Side-chain replacements in a minibinder against Soj

The target is the sporulation initiation inhibitor protein Soj from Verrucomicrobiota: MARKIAFLNYKGGVGKTSLIVNTAASLARRGMRVLLMDFDTQSNASIWLMKLERWNKINATGTGSIYSIFDPGVTRLKDCVIKDVVEGKDGEKLLPGLDLVPTTFNLVDLEGEYKPDPKRPSYVIFQEQLAEIESNYDFILFDCPPNVLRASQNGVYCAGEIYVPSNPDALSLIGFTLLVEKLLRFQQSSASFRTTAMGPASQVYGIVFNSIKANTDIEVPKMRMQLRLNQFKTQKRGCAPAAKICTTQIRDAMIVRRAVTLGLPVFLVGTEGSEADSVANDYMRLATEIIENAPPEIK

The starting design is a minibinder of 70 residues: SVEEIYEMLNDFMSTISGSPFKTEVDLNNPKEVQALIDLLSDYEDDFDIEQRKQARSIISKLRDLLDELQ

Modelled complex:
């Protein structure tokens, strides 16, 4: 069974896309079979990994993307998987084991066109189709934007674990509190559709301090976040008993922006001993920490 | 006043979180005030009816404060 992990925060500017892309790439670098599903209507992860030329072909129609899965009878999830998506300039596969289901701008239009069915909500669609492909993967990662779009709820619905990219500041504490409340509301509204085979609803398993600038003292924000997390754990509200602030922190670095331009994960851009190597090592340590922070097995 | 806004925000967040909440957002910093307005506004559609009224009231006072700071 694949571990299904949603990355989300309702506060913007936390570096969610760079975190999930480089975490997925780091897991694949460790030999894991990884699927990244992009539910973010901004399409940043999709554009990053496909580069603009490949992405534009899919974006023209939405066919072969998250958007097309909502048009029944046209496209199946298995047919939207782009295997080994990280390519060099000549199409050579630079990172075997990282697959992508892309998104397109058309996904925004879905909210206006979709007719809700109270007997079959749109957020169950991806869970139903995962059975055909899930056994191919060790990890399935969902890039989930902080919005009410029905498509993005599929990531939260499918996931067992939630990782929260965060800045080390007071506003991020408010953002985390609101995220937990939204998760609880969604868990309540979606509970009647969950089967025993799906296991428990998703819970927060990790908070990741991301884009940490040099000379930033994070101890007070970290302590505040830890206290809030402990309160939610004690209350059994949306956070797993094992939930933690990850010991791995991701430093801010200019090379991450260059990696976006090149369409590569950071570890494929830098050279040994460079700043890129340091940030690449942060992502590798995070991948190891996520592997080790697995939920208790469910029989 | 700034103190009134802190009380309103802390009460609102305490109700949402189910435990005492004390924010340390700097309401004398225009950038932090704007970021807080943006966060609450982006979440607005997720609030229930009563929470949305409270959030809109807080946002309105934050906008007034932002105008005074600039």
């Amino acid at each position: 069974m694949a571990r299904k992990i949603a990355f989300l925060n309702y506060k913007g500017g936390v570096g969610k896309t760079s975190l999930i892309v480089n975490t997925a790439a780091s897991l694949a670098r460790r030999g894991m079979r990884v699927l990244l599903m992009d539910f973010d209507t901004q399409s940043n992860a999709s554009i990053w990994l496909m580069k603009l030329e490949r992405w534009n072909k899919i974006n023209a129609t939405g066919t072969g993307s998250i958007y097309s899965i909502f048009d029944p009878g046209v496209t199946r999830l298995k047919d939207c998987v782009i295997k080994d998506v990280v390519e060099g300039k000549d199409g050579e596969k630079l990172l075997p084991g990282l697959d992508l289901v892309p998104t397109t701008f058309n996904l925004v239009d879905l909210e206006g066109e979709y007719k809700p069915d109270p007997k079959r909500p749109s957020y169950v669609i991806f869970q139903e189709q995962l059975a055909e492909i899930e056994s191919n993967y060790d990890f399935i990662l969902f890039d989930c934007p902080p919005n009410v779009l029905r498509a993005s709820q599929n990531g939260v619905y499918c996931a067992g674990e939630i990782y929260v990219p965060s800045n080390p500041d007071a506003l991020s504490l408010i953002g985390f509190t609101l995220l937990v409340e939204k998760l609880l509301r969604f868990q309540q509204s979606s509970a009647s559709f969950r089967t025993t085979a799906m296991g428990p609803a998703s819970q927060v398993y990790g908070i990741v301090f991301n884009s940490i600038k040099a000379n930033t003292d994070i101890e007070v924000p970290k302590m505040r976040m830890q206290l809030r997390l402990n309160q939610f754990k004690t209350q059994k509200r949306g956070c797993a008993p094992a939930a933690k602030i990850c010991t791995t922190q991701i430093r801010d670095a200019m090379i991450v922006r260059r990696a976006v331009t090149l369409g590569l994960p950071v570890f494929l851009v830098g050279t040994e001993g460079s700043e890129a190597d340091s940030v690449a090592n942060d992502y590798m340590r995070l991948a190891t920490e996520i592997i080790e922070n697995a939920p208790p097995e469910i029989k | 006043s700034v103190e009134e806004i802190y009380e309103m925000l802390n009460d609102f967040m305490s109700t949402i979180s189910g435990s005492p909440f004390k924010t340390e957002v700097d309401l004398n910093n225009p950038k932090e005030v704007q970021a807080l307005i943006d966060l609450l506004s982006d979440y607005e559609d997720d609030f229930d009816i009563e929470q949305r009224k409270q959030a809109r009231s807080i946002i309105s006072k934050l906008r007034d404060l932002l105008d005074e700071l600039q």

The site centers on a helical stretch of Soj that presents A170, L171, L173, I174, T177 and L178. Polar and charged target residues lie around this largely nonpolar surface, including E181, K182, R185, R224, R228, Q231, Q235 and R237. The binder meets the site mainly with its first two helices and the loop that follows each. All structures and binding outcomes here are predicted by computer, and none is measured. Each design makes one replacement in the template, meaning the best design so far.

The first design carries S17→I, at the end of the binder's first helix, and as far as predicted binding goes it is strongly detrimental. Serine hydrogen bonds to target R228 and rests against F232, whereas isoleucine lies against target T177. The neighbors suffer too: binder I16, G18 and S19 lose their hydrogen bonds to target R237, Q235 and R228, respectively. A bulky, branched side chain probably displaces this whole turn. The starting design remains the template.

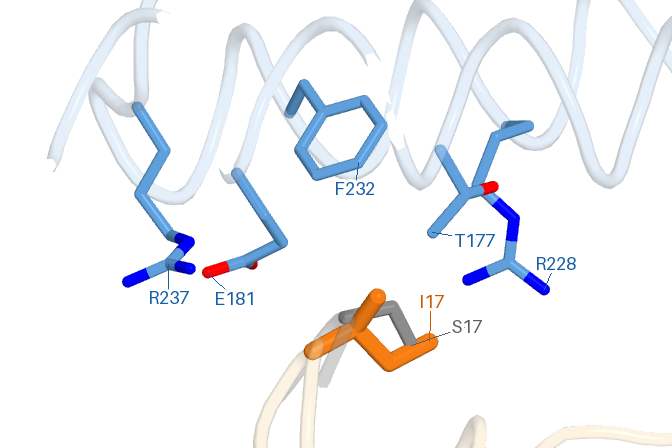
Binder S17→I, with the old side chain in gray, the new one in orange, and target T177, E181, R228, F232 and R237 in blue. Only one of the repeated predictions is pictured each time, with dashes for its possible hydrogen bonds; the text follows the consensus of the predictions, so the two can differ.

With L36→Y in the second helix, the binder's predicted affinity falls. Leucine sits against target L171, while tyrosine reaches I174 instead. Other contacts shift, with binder V25 leaving target A170 and binder S17 leaving target F232. The larger ring may be hard to fit without moving the binder, and leucine stays.

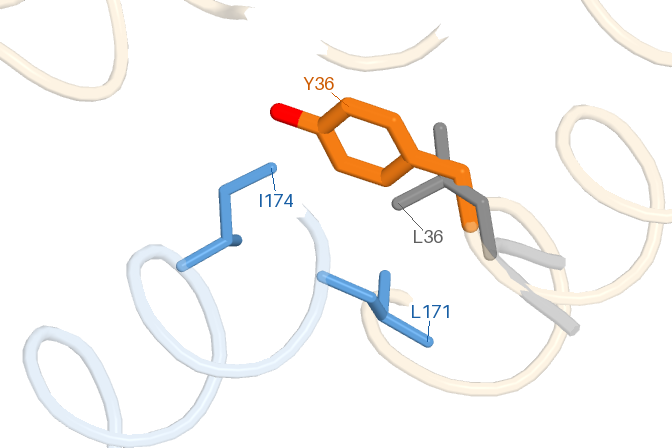
Binder L36→Y beside target L171 and I174.

The D48→T design should bind Soj more tightly than the template. Aspartate, in the loop after the second helix, forms a salt bridge with target R185, while threonine has no lasting contact with Soj. Elsewhere, binder Y43 gains contact with target L179 and trades its packing against Y10 for a hydrogen bond to that residue's backbone. Binder S17 and L39 part from target F232 and K11, respectively. These mixed changes do not clearly explain the gain, but they show that a salt bridge can be dispensable. This design becomes the template.

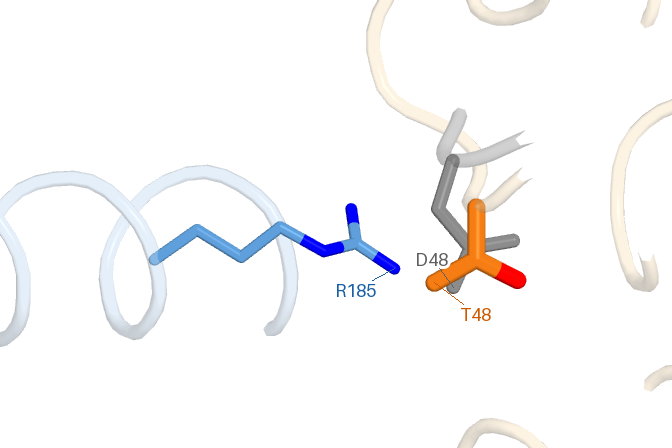
Binder D48→T beside target R185.

G18→K, just after the first helix, leaves the design a stronger binder in the prediction. The backbone hydrogen bond to target Q235 persists, and lysine adds packing against target R237. This brings positive charges close together, but contact along lysine's long hydrocarbon stem may outweigh the repulsion. The template now carries both D48→T and G18→K.

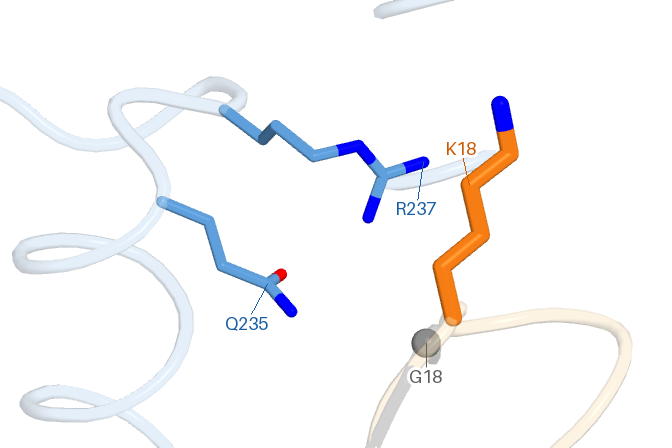
Binder G18→K with target Q235 and R237.

Computationally, the binder carrying T23→S binds comparably to the template. Either residue at this loop position only grazes target I174, so threonine's extra methyl group seems to contribute little. The replacement is not carried forward.

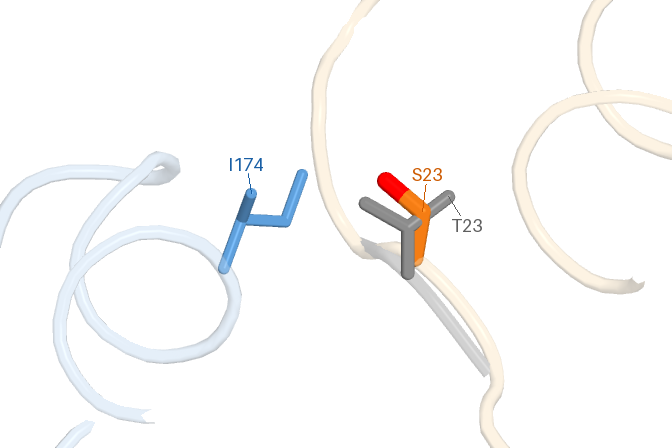
Binder T23→S near target I174.

For predicted binding, F21→R in the same loop is severely detrimental. Phenylalanine nestles against target L173, I174 and R228, and arginine gives these up for L227. Binder S19 and P20 lose their hydrogen bonds to target R228, and binder M13 loses target L178, although binder T23 settles against target I174. A flexible, positive side chain is probably a poor substitute for a ring lodged between nonpolar residues and another arginine. The template keeps F21.

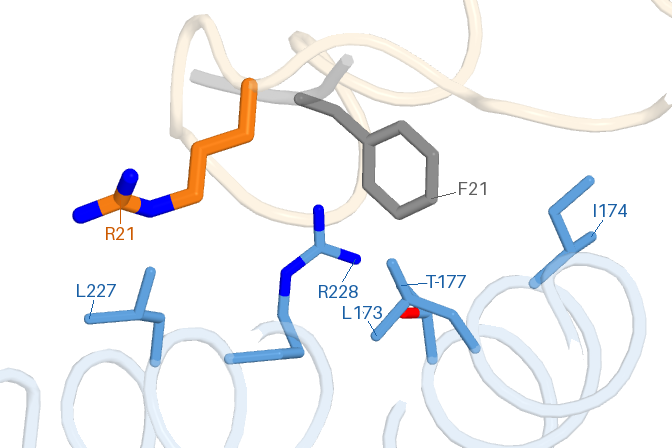
Binder F21→R among target L173, I174, T177, L227 and R228.

When the second helix is modified by A35→E, the computed affinity holds steady. Alanine scarcely reaches target L171. Glutamate lies against it, but also brings its negative charge near target D169. The added packing and the repulsion may cancel, and alanine is retained.

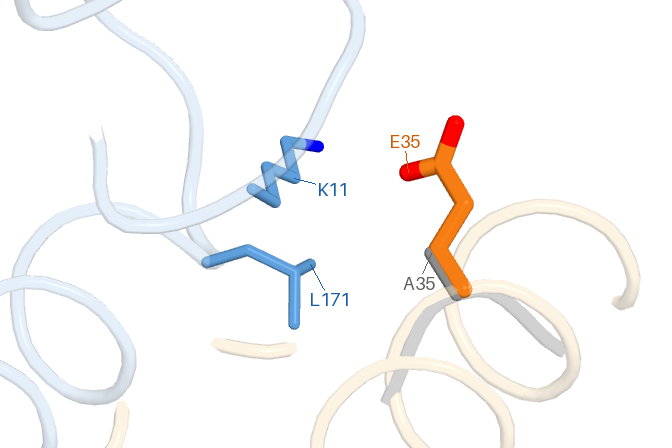
Binder A35→E with target K11 and L171.

The P20→Q design is expected to bind about as well as the template. This loop residue hydrogen bonds to target R228 through its backbone, which glutamine does just as proline does. That plausibly explains why the side chain can change here. The template is unchanged.

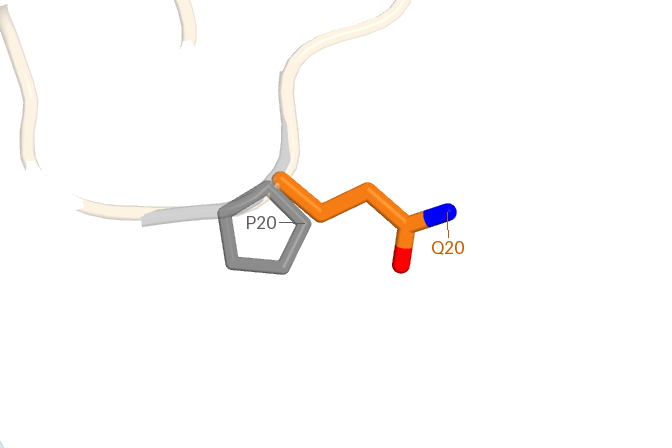
Binder P20→Q, with no target residue close enough to be drawn.

Y43→V, in the second helix, leaves a far weaker predicted binder. Tyrosine spans target L178, L179 and K182, while valine touches only Y10. Binder L39 and D46 also pick up contacts with target Y10, without making up the loss. Valine appears too short to cover the surface that the ring occupies, and it is not kept.

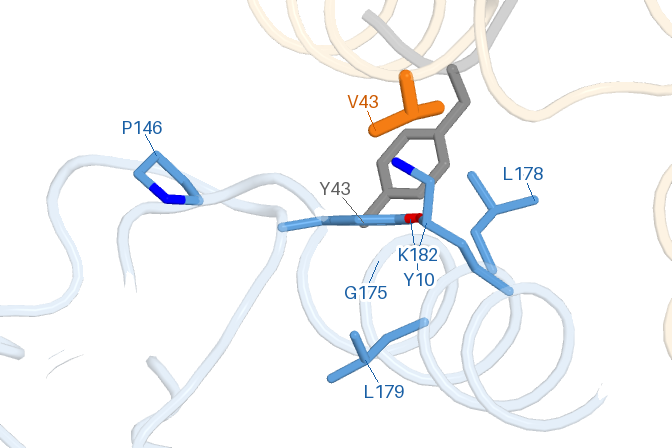
Binder Y43→V among target Y10, P146, G175, L178, L179 and K182.

In the calculation, the binder carrying Y43→F performs on a par with the template. Phenylalanine preserves the packing against target L178, L179 and K182 and adds Y10. Since it is tyrosine without the hydroxyl, the comparison suggests that the ring does most of the work. The template keeps tyrosine.

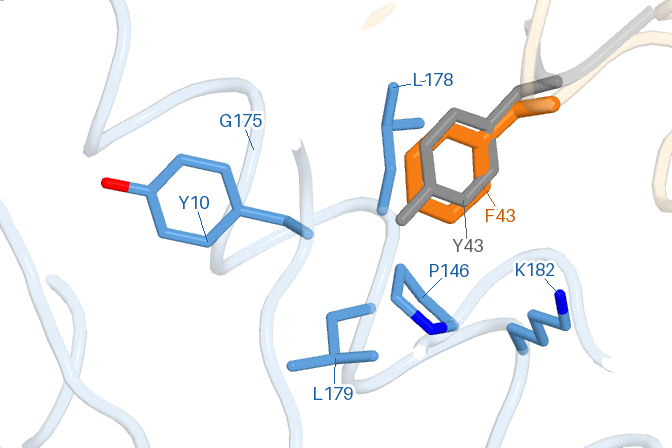
Binder Y43→F among target Y10, P146, G175, L178, L179 and K182.

As far as modelled binding goes, the loop replacement F21→Q is detrimental. Glutamine stays against target R228 and hydrogen bonds to it and to Q231, but abandons the ring's contacts with L173 and I174. Binder P20 also loses its backbone bond to target R228. The penalty is smaller than with arginine, yet the new hydrogen bonds apparently cannot repay the lost nonpolar packing. Phenylalanine stays.

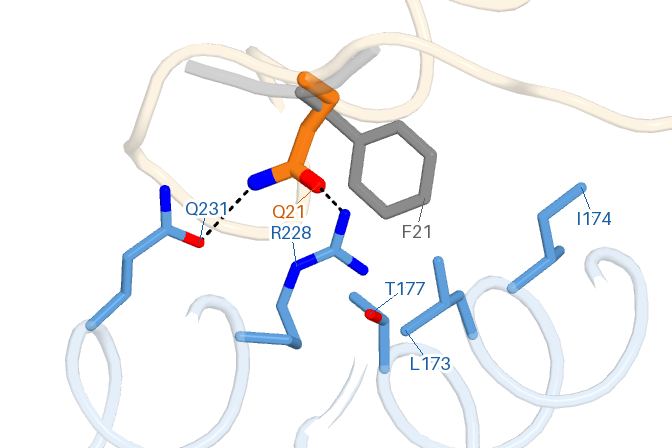
Binder F21→Q with target L173, I174, T177, R228 and Q231.

With the loop modified by K18→H, predicted affinity is essentially level. Histidine keeps the backbone bond to target Q235 and the packing against R237, without the close pairing of like charges. Both residues offer a contact that glycine lacks, so having a side chain against target R237 seems to matter more than its charge. Lysine remains in the template.

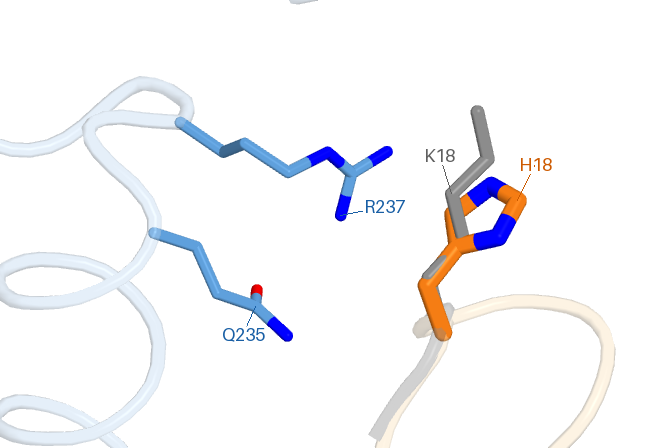
Binder K18→H beside target Q235 and R237.

The V25→L design is predicted to bind much as the template does. Valine, in the loop leading to the second helix, touches target A170 and L171, and leucine extends that reach to I174. There is evidently room for a slightly larger nonpolar residue, but the extra contact brings no clear benefit, so valine stays.

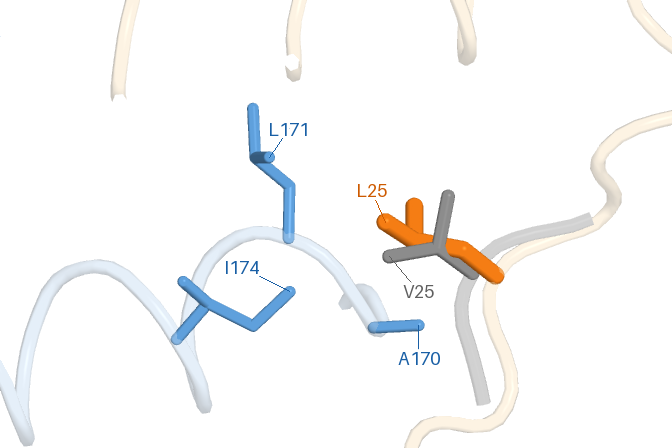
Binder V25→L with target A170, L171 and I174.

Y43→M makes the design a much weaker binder by computation. Methionine reaches target Y10 and L178 but misses L179 and K182, which both aromatic residues contact. Binder V25 also slips off target L171. Taken with the valine result, this suggests that nonpolar character is not enough here and that the breadth of a ring matters. The replacement is dropped.

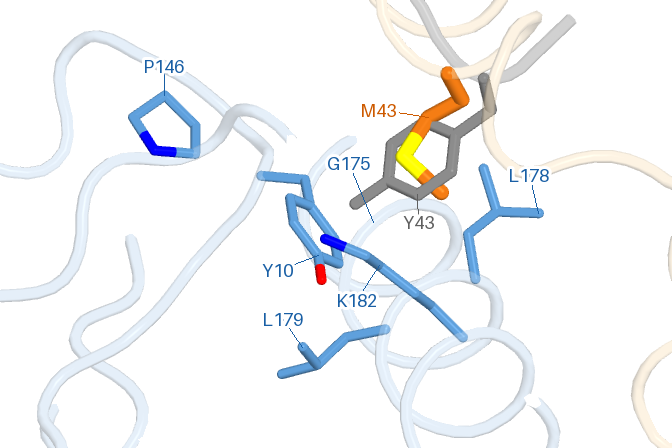
Binder Y43→M among target Y10, P146, G175, L178, L179 and K182.

Computationally, the binder carrying S17→E compares unfavorably with the template. In the current template, this first-helix serine makes a backbone hydrogen bond to target R237. Glutamate keeps it and adds a backbone bond to target Q235, a salt bridge with R228, and packing against T177, R228 and F232. However, binder S19 loses its hydrogen bond to target R228, as it does with isoleucine at position 17. The richer contacts do not explain the decline, though the shared loss hints that larger residues disturb the adjoining loop. Serine is retained.

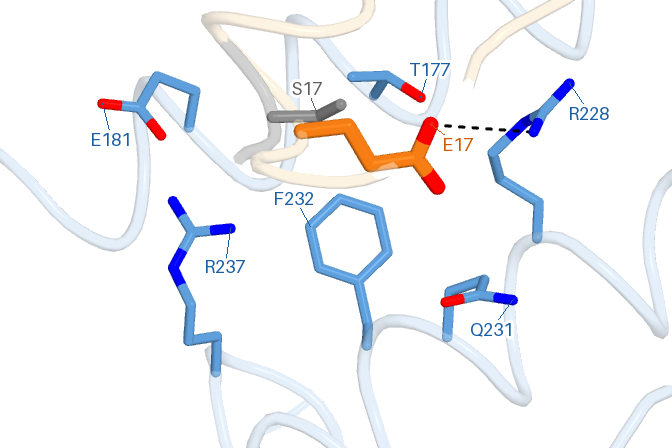
Binder S17→E with target T177, E181, R228, Q231, F232 and R237.

For predicted binding, L36→I in the second helix is neutral. Isoleucine only brushes target L171, where leucine rests against it, and binder V25 loses its contact with that residue too. Looser packing seems easier to tolerate here than the bulk of tyrosine. The template keeps leucine.

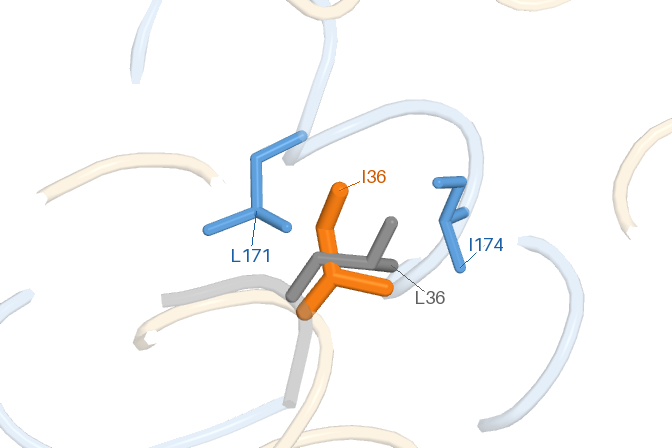
Binder L36→I beside target L171 and I174.

When the first helix receives I16→H, the modelled affinity stays about the same. Histidine lies against target L178 and E181, as isoleucine does, and adds a hydrogen bond to E181. The charge of binder K18 also no longer sits close to target R237. The cost of taking a polar ring out of water may offset these apparent gains, and isoleucine stays.

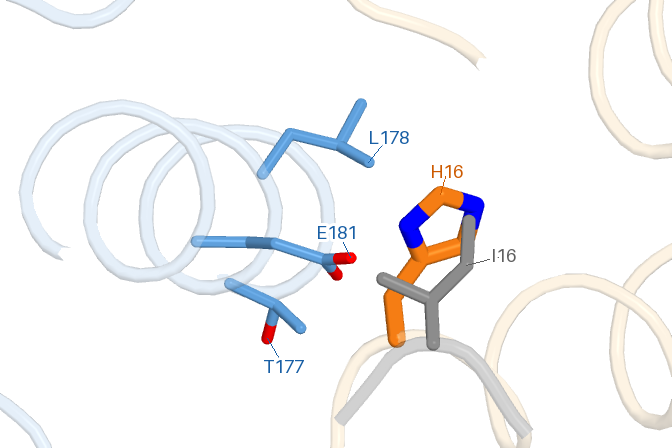
Binder I16→H with target T177, L178 and E181.

The best design overall carries D48→T and G18→K. It is predicted to bind far better than the starting design, and its interface is modelled with confidence.

Its sequence is: SVEEIYEMLNDFMSTISKSPFKTEVDLNNPKEVQALIDLLSDYEDDFTIEQRKQARSIISKLRDLLDELQ

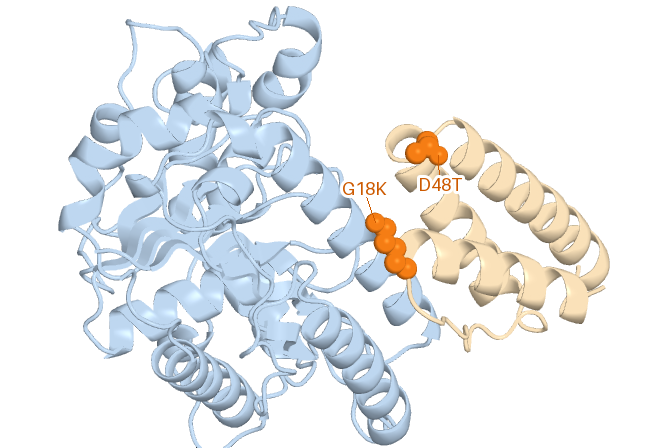
The whole final complex, with Soj in pale blue, the binder in pale orange, and the side chains changed by G18→K and D48→T as orange spheres.

Against Soj, the predictions favor aromatic rings at binder positions 21 and 43. Phenylalanine at 21 covers target L173, I174 and R228, while tyrosine or phenylalanine at 43 covers target L178, L179 and K182. Binder M13, I16, V25, L36, L39 and F47 complete the packing along the target helix. Of these, position 16 accepts histidine, 25 accepts leucine and 36 accepts isoleucine, all without clear gain. The others are untested, as are the salt bridges from binder E24 and D46 to target R224 and K182.

At the polar edge, the predictions favor a small serine at binder position 17, a side chain such as lysine or histidine at 18 to lie against target R237, and a loop that keeps its hydrogen bonds from positions 19 and 20 to target R228. At binder position 48 they prefer threonine to aspartate, despite the lost salt bridge. They argue against arginine or glutamine at 21, nonaromatic residues such as valine or methionine at 43, larger side chains at 17 and tyrosine at 36, even when those replacements bring new contacts of their own.